The target is a MoaF-like domain-containing protein from Alphaproteobacteria.

Target sequence: MSTETSFPFAGRTFEVDYGDLVATNAYAADKNSLTYEITGGPPKGATATVAFEWKELDGGNFVISWQEADGSTVVHVDNFEKGLSLSFFTTPKSDFYRLSGTLRALAVRK

Starting minibinder sequence: NPGGPPSFLALAIDFMAFVRRIRGRATPEIEAEFYRLFSELVKASPADQPAVARKIEEAMERYLRQ

Folding the sequences together gives this model.
């Protein structure tokens, strides 16, 4: 079998907590997609599924990026070992947001 | 693409910024209004979501003008 670089956290779910915004990211097991659910702050309970690209950097930091259906762009710098997350979010109206918070693994089943 | 369905994440982040900007003026009535609007958004069909998202954005704009 050829060696493929697969996302190391495929099939796992993590919580990201930025304070007033808390979400879970459930990474698909078999493709580079994730489903997020907003679990703290409005709209709590909302979910979306996105296709992402990723790159591992030195120090265990992962750059994870995707585009929302409305054209918004999202870039994370996540360190799953240290439990740290940065999120950079740009809307189609060019509003730009920087979030910083914690990242933790969940033992969540469906 | 501005013509696509709304991003729930973008609205969540815009709303978080909005709440910080109206700090001190937020009331239970304002919170209930946005709870209802976001619930409507989550329940809406994809075709209806842009209109509900616009209602949310317009409501935020109204409160920011006060």

All structures here are predicted, and every binding outcome is inferred from them rather than measured.

The first trial, p.Phe8Val in the binder's first helix, leaves predicted binding about the same. Valine rests against target Ala46 as phenylalanine does, although binder Leu9 loses contact with target Glu68. The aromatic ring seems dispensable here, and the starting design remains the current lead.

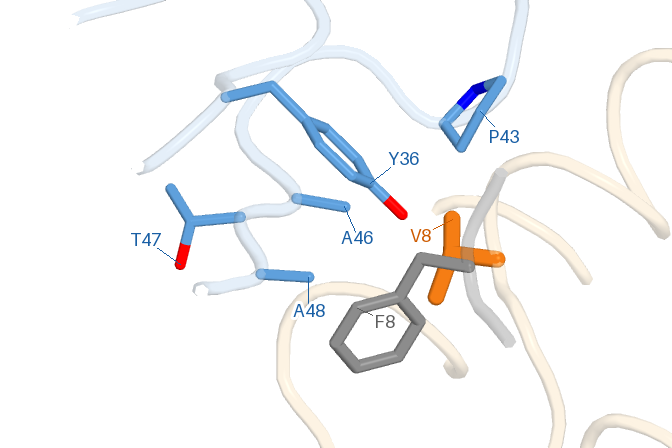
Binder p.Phe8Val beside target Tyr36, Pro43 and Ala46, with the old side chain in gray, the new one in orange and target residues in blue. Here and below, any dashes link polar atoms that lie close in one sampled model; the description keeps to bonds found in a majority of the models.

In the same helix, p.Ala10Arg is predicted to improve binding greatly. Alanine touches only target Phe89. Arginine keeps that contact, extends to Thr91 and forms a salt bridge with target Asp70, so the gain probably comes from pairing a long side chain that can pack with a positive tip that meets an acid. This variant becomes the current lead.

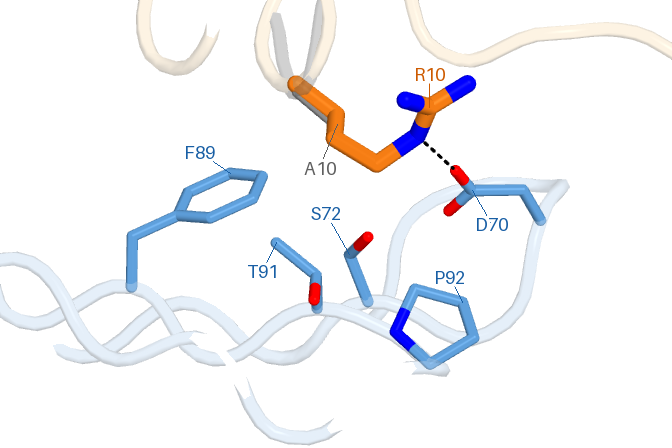
Binder p.Ala10Arg with target Asp70, Phe89 and Thr91.

With p.Ser7Tyr, in the loop before the first helix, predicted binding is far weaker. Serine hydrogen-bonds to target Glu68 and sits against both Glu68 and Asp70. The tyrosine variant cannot be placed reliably on the target; its ring may be too bulky to put a hydroxyl in the same spot. Ser7 stays.

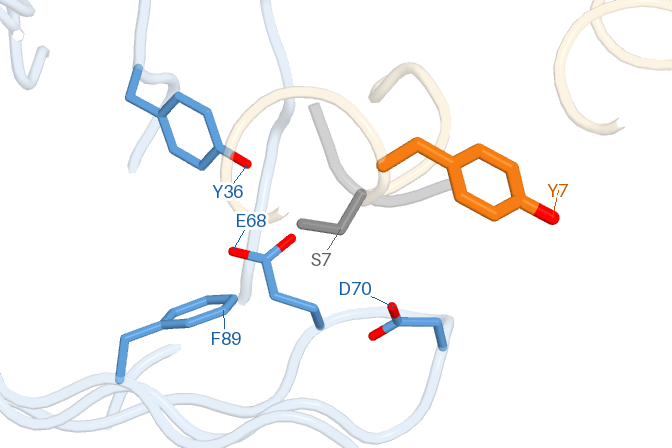
Binder p.Ser7Tyr near target Glu68 and Asp70.

The mutation p.Arg10Ser underperforms the current lead in silico by a wide margin. Serine still touches target Phe89 and hydrogen-bonds to Asp70 and Ser72, but the salt bridge and Thr91 contact disappear. Nearby, binder Pro5 leaves target Ala69, and binder Ser7 trades packing against Asp70 for a backbone hydrogen bond. Short, neutral hydrogen-bonding groups apparently cannot replace arginine's charge and reach.

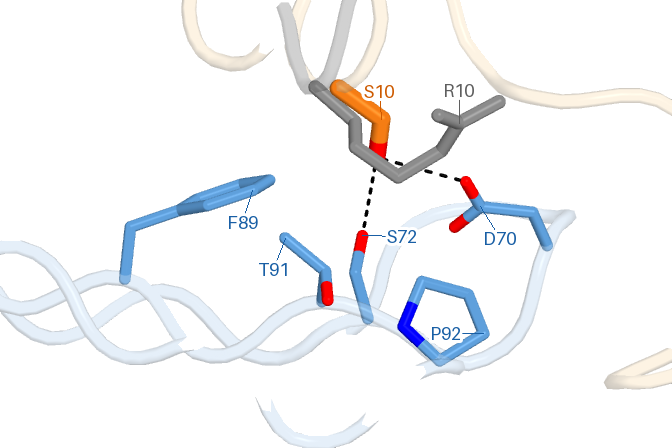
Binder p.Arg10Ser with target Asp70, Ser72 and Phe89.

One residue earlier in the helix, p.Leu9Ile is predicted to impair binding. Leucine lies against target Tyr36, Glu68 and Phe89 and makes a backbone hydrogen bond to Tyr36. Isoleucine keeps the aromatic contacts and adds target Ile38, but loses Glu68 and the hydrogen bond. Binder Met16 and Ala17 also part from target Leu99 and Tyr97, respectively, suggesting that branching near the backbone changes how the helix sits. Leu9 is retained.

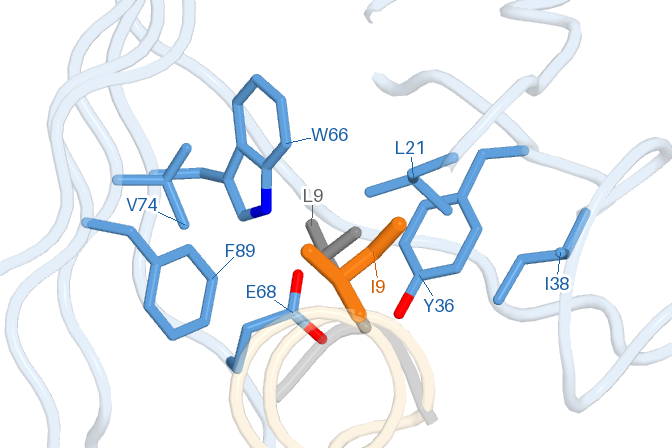
Binder p.Leu9Ile among target Tyr36, Ile38, Glu68 and Phe89.

The p.Arg10Asn trial is computed to be highly unfavorable. It yields no dependable bound arrangement, so the new contacts are unknown. Asparagine is shorter than arginine and uncharged, and presumably cannot reproduce its hold on target Asp70 and Thr91.

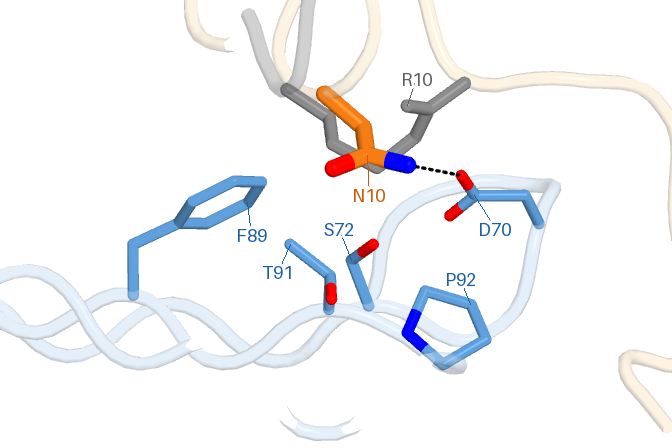
Binder p.Arg10Asn beside target Asp70, Phe89 and Thr91.

In the second helix, p.Phe38Leu is predicted to weaken binding sharply. Phenylalanine covers Pro42 and Pro43 in a target loop, whereas the leucine variant's placement is uncertain. Aromatic faces pack well against proline rings, so hydrophobicity alone may be insufficient. The current lead keeps Phe38.

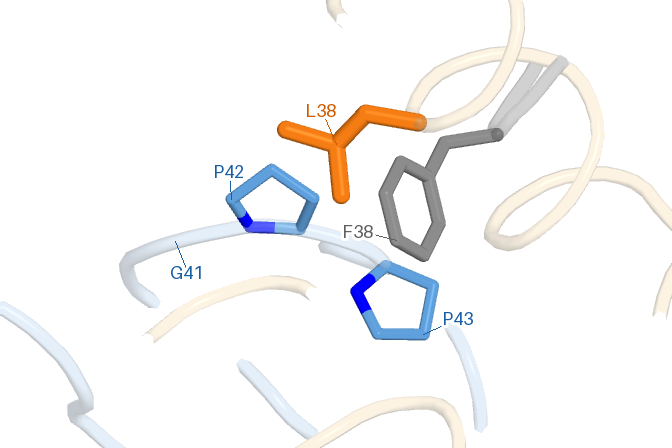
Binder p.Phe38Leu laid onto the earlier design's pose, with target Gly41, Pro42 and Pro43.

A turn farther along that helix, p.Val42Arg makes little difference to predicted binding. Valine touches target Pro43, while arginine hydrogen-bonds to the backbone of target Pro42 and Lys44 and rests against Gly45. Binder Ala12 gains target Ile38 and Pro43, and binder Phe15 also reaches Pro43, but binder Phe8 and Ile13 lose target Pro43 and Leu99, respectively. These gains and losses may cancel, and the mutation is not carried forward.

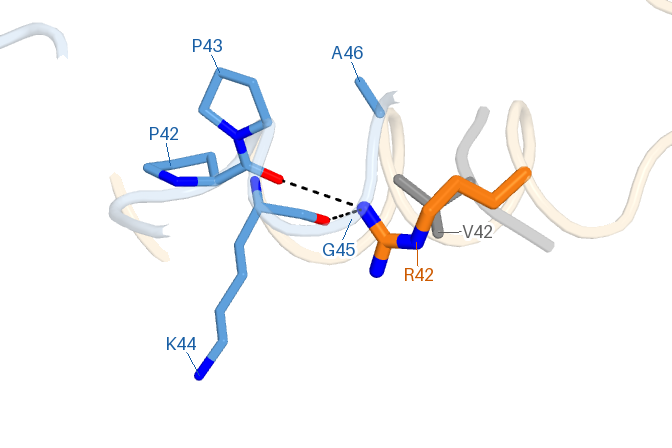
Binder p.Val42Arg with target Pro42, Pro43, Lys44 and Gly45.

With p.Arg10Asp, predicted binding is much weaker than for the current lead. No trustworthy complex emerges, but the mutation replaces the salt-bridge partner of target Asp70 with another acid. Repulsion probably adds to the loss of arginine's charge pairing and length.

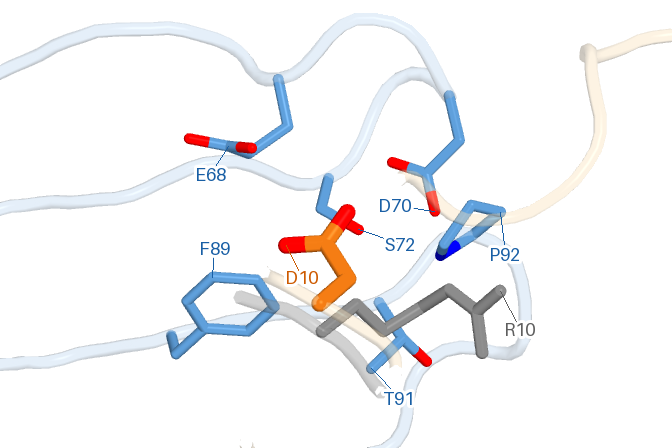
Binder p.Arg10Asp laid onto the earlier design's pose, with target Glu68, Asp70 and Phe89.

The mutation p.Leu9Pro is predicted to impair binding severely, and the variant has no well-defined position on the target. Proline lacks a backbone amide hydrogen and constrains the helix, which could disrupt both the hydrogen bond to target Tyr36 and leucine's packing against Tyr36, Glu68 and Phe89. As with isoleucine, a nonpolar side chain of a different shape appears insufficient.

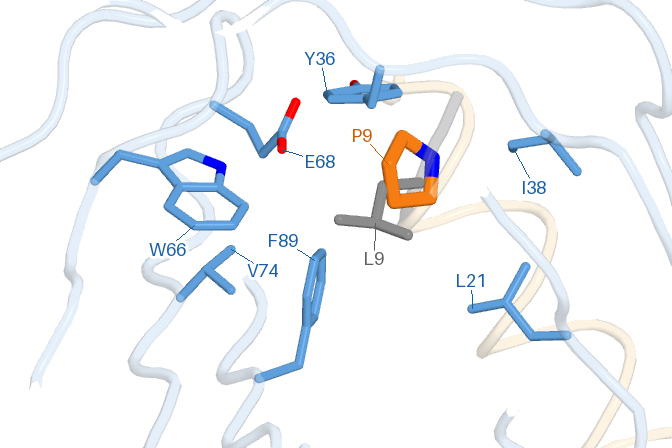
Binder p.Leu9Pro among target Tyr36, Glu68 and Phe89.

In silico, p.Arg10Gln greatly underperforms the current lead. The modelled complex is too uncertain to show what replaces the contacts with target Asp70, Phe89 and Thr91. Glutamine is longer than asparagine but still neutral, which suggests that some extra length without positive charge is not enough.

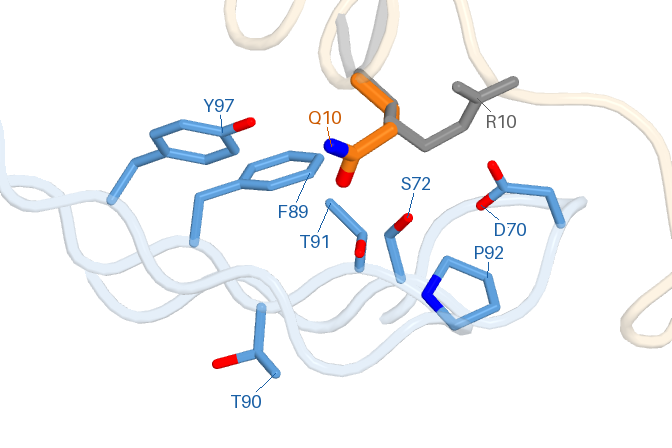
Binder p.Arg10Gln laid onto the earlier design's pose, with target Asp70, Phe89 and Thr91.

Back in the second helix, p.Phe38Val is computed to be strongly unfavorable. Valine still meets target Pro42 but no longer reaches Pro43. Elsewhere, binder Pro5 loses target Ala69, binder Ser7 swaps packing against target Asp70 for a backbone hydrogen bond, and binder Arg10 comes near the like charge of target Lys93. Together with the leucine result, this suggests that a broad ring across the prolines helps seat the whole binder. Phe38 stays.

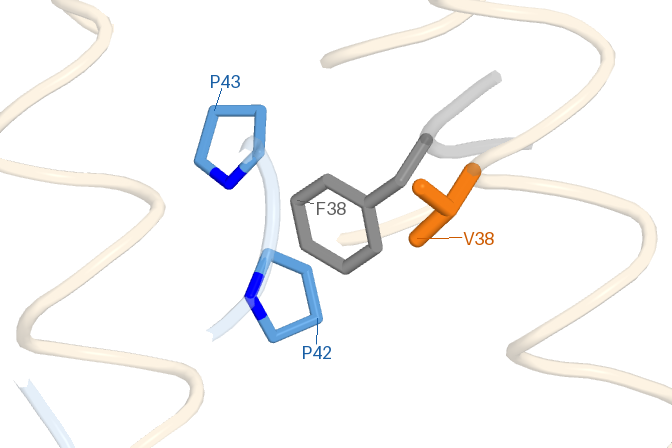
Binder p.Phe38Val beside target Pro42 and Pro43.

In the binder's opening loop, p.Pro6Val is predicted to strengthen binding. Proline has no consistent contact with the target and valine only grazes target Ala69, so the contacts do not explain the gain. Greater freedom for the loop backbone is one possibility. Val6 joins Arg10 in the current lead.

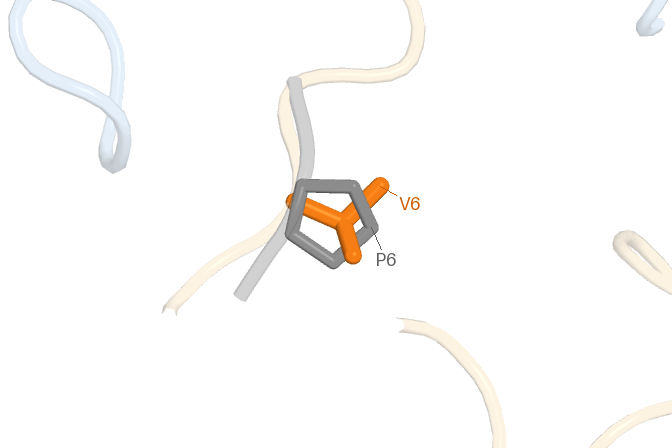
Binder p.Pro6Val, with no target residue close enough to be drawn.

The neighboring p.Pro5Gly leaves predicted binding essentially unchanged. Proline's packing against target Ala69 gives way to a backbone-to-backbone hydrogen bond with the same residue. The exchange appears roughly even, and Pro5 is kept.

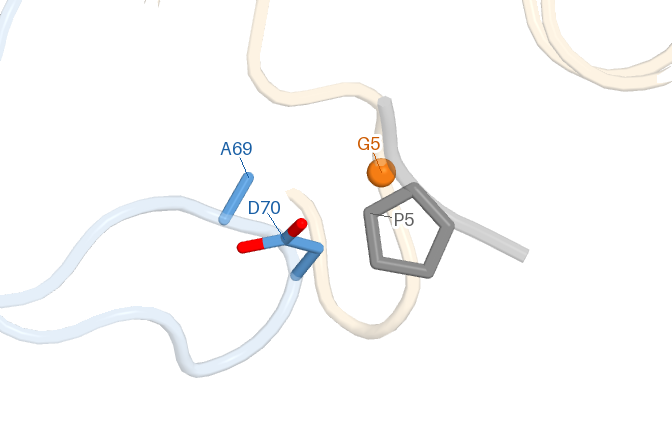
Binder p.Pro5Gly near target Ala69 and Asp70.

In the first helix, p.Phe8Trp is predicted to weaken binding. In the current lead, phenylalanine contacts target Pro43, Ala46 and Thr47, and tryptophan gives up Thr47. Binder Leu41 and Val42 also lose target Pro43, while binder Arg10 approaches the positive charge of target Lys93. The larger ring may push the second helix away from the target loop, and it is not adopted.

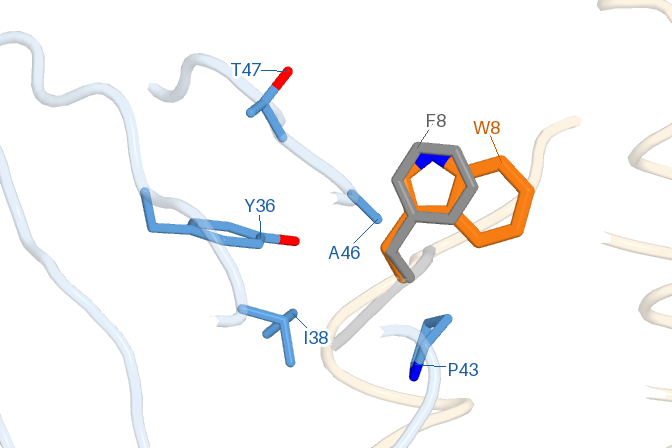
Binder p.Phe8Trp with target Pro43, Ala46 and Thr47.

For p.Arg10Leu, predicted binding is far weaker, and how the variant would sit on the target is unclear. Leucine could in principle pack against target Phe89 as arginine does, but it cannot form the salt bridge with target Asp70. Nonpolar bulk alone seems a poor substitute, and the current lead keeps Arg10.

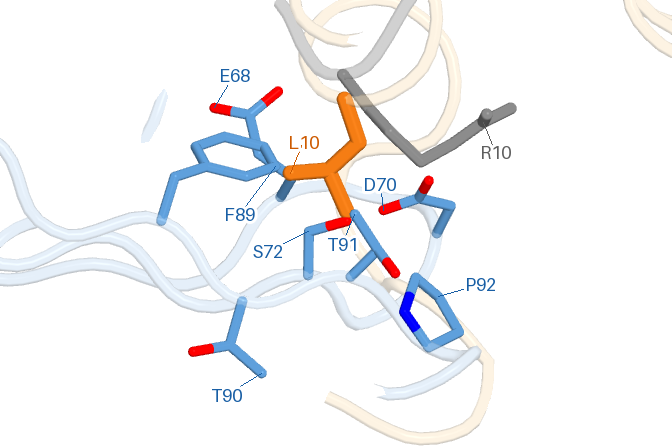
Binder p.Arg10Leu laid onto the earlier design's pose, with target Asp70, Phe89 and Thr91.

Applied to the current lead, p.Phe8Val outperforms it in silico and is carried forward. Valine keeps target Ala46 and Thr47 and exchanges Pro43 for Tyr36. Binder Ala12 now meets target Ile38 and Pro43, and binder Phe15 gains Pro43. In return, binder Leu9 loses its backbone hydrogen bond to Tyr36, and binder Ile13 and Leu41 lose target Leu99 and Pro43, respectively. A smaller side chain may let the middle of the helix settle closer. The same mutation is neutral in the starting design, so its benefit seems to depend on binder Arg10, Val6 or both.

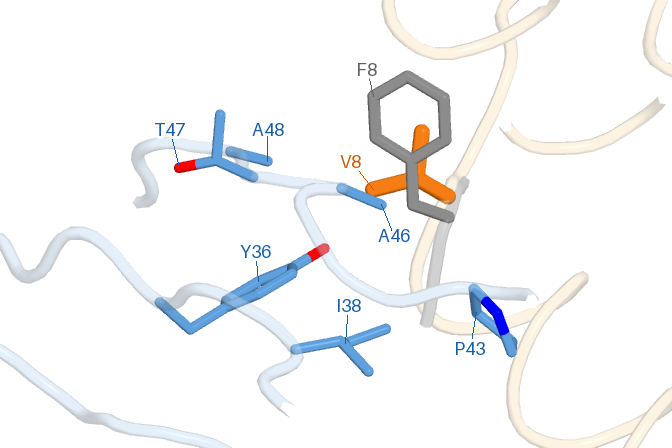
Binder p.Phe8Val with target Tyr36, Pro43, Ala46 and Thr47.

The best design overall is p.Pro6Val/p.Phe8Val/p.Ala10Arg. Its predicted binding is far stronger than that of the starting design, and its interface is modelled with confidence.

Final minibinder sequence: NPGGPVSVLRLAIDFMAFVRRIRGRATPEIEAEFYRLFSELVKASPADQPAVARKIEEAMERYLRQ

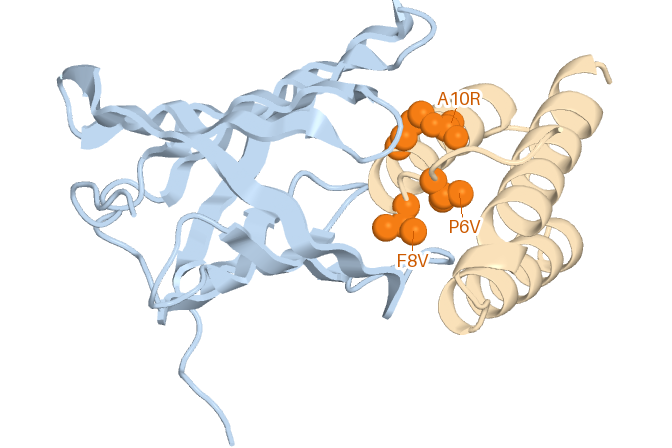
The whole final complex, with the target in pale blue, the binder in pale orange and the side chains changed by p.Pro6Val/p.Phe8Val/p.Ala10Arg as orange spheres.

The predictions favor a binder that lays its first helix along target Tyr36, Phe89 and Tyr97 and its second over target Pro42 and Pro43. The clearest preference is for arginine at binder position 10, pairing with target Asp70 while packing against Phe89 and Thr91; alanine, serine, asparagine, glutamine, aspartate and leucine all fall far behind. They also favor a small hydrogen-bonding serine at position 7 facing target Glu68, leucine at 9 against target Tyr36 and Phe89, and an aromatic ring at 38 across the two prolines. Tyrosine at 7, isoleucine or proline at 9, and leucine or valine at 38 are best avoided.

Around that core, the predictions prefer a compact valine at binder position 8 once Arg10 and Val6 are present, and disfavor a bulky tryptophan there. Valine is preferred to proline at 6, for reasons the contacts leave open. Binder positions 5 and 42 appear more forgiving, accepting glycine and arginine, respectively, with little change in predicted binding.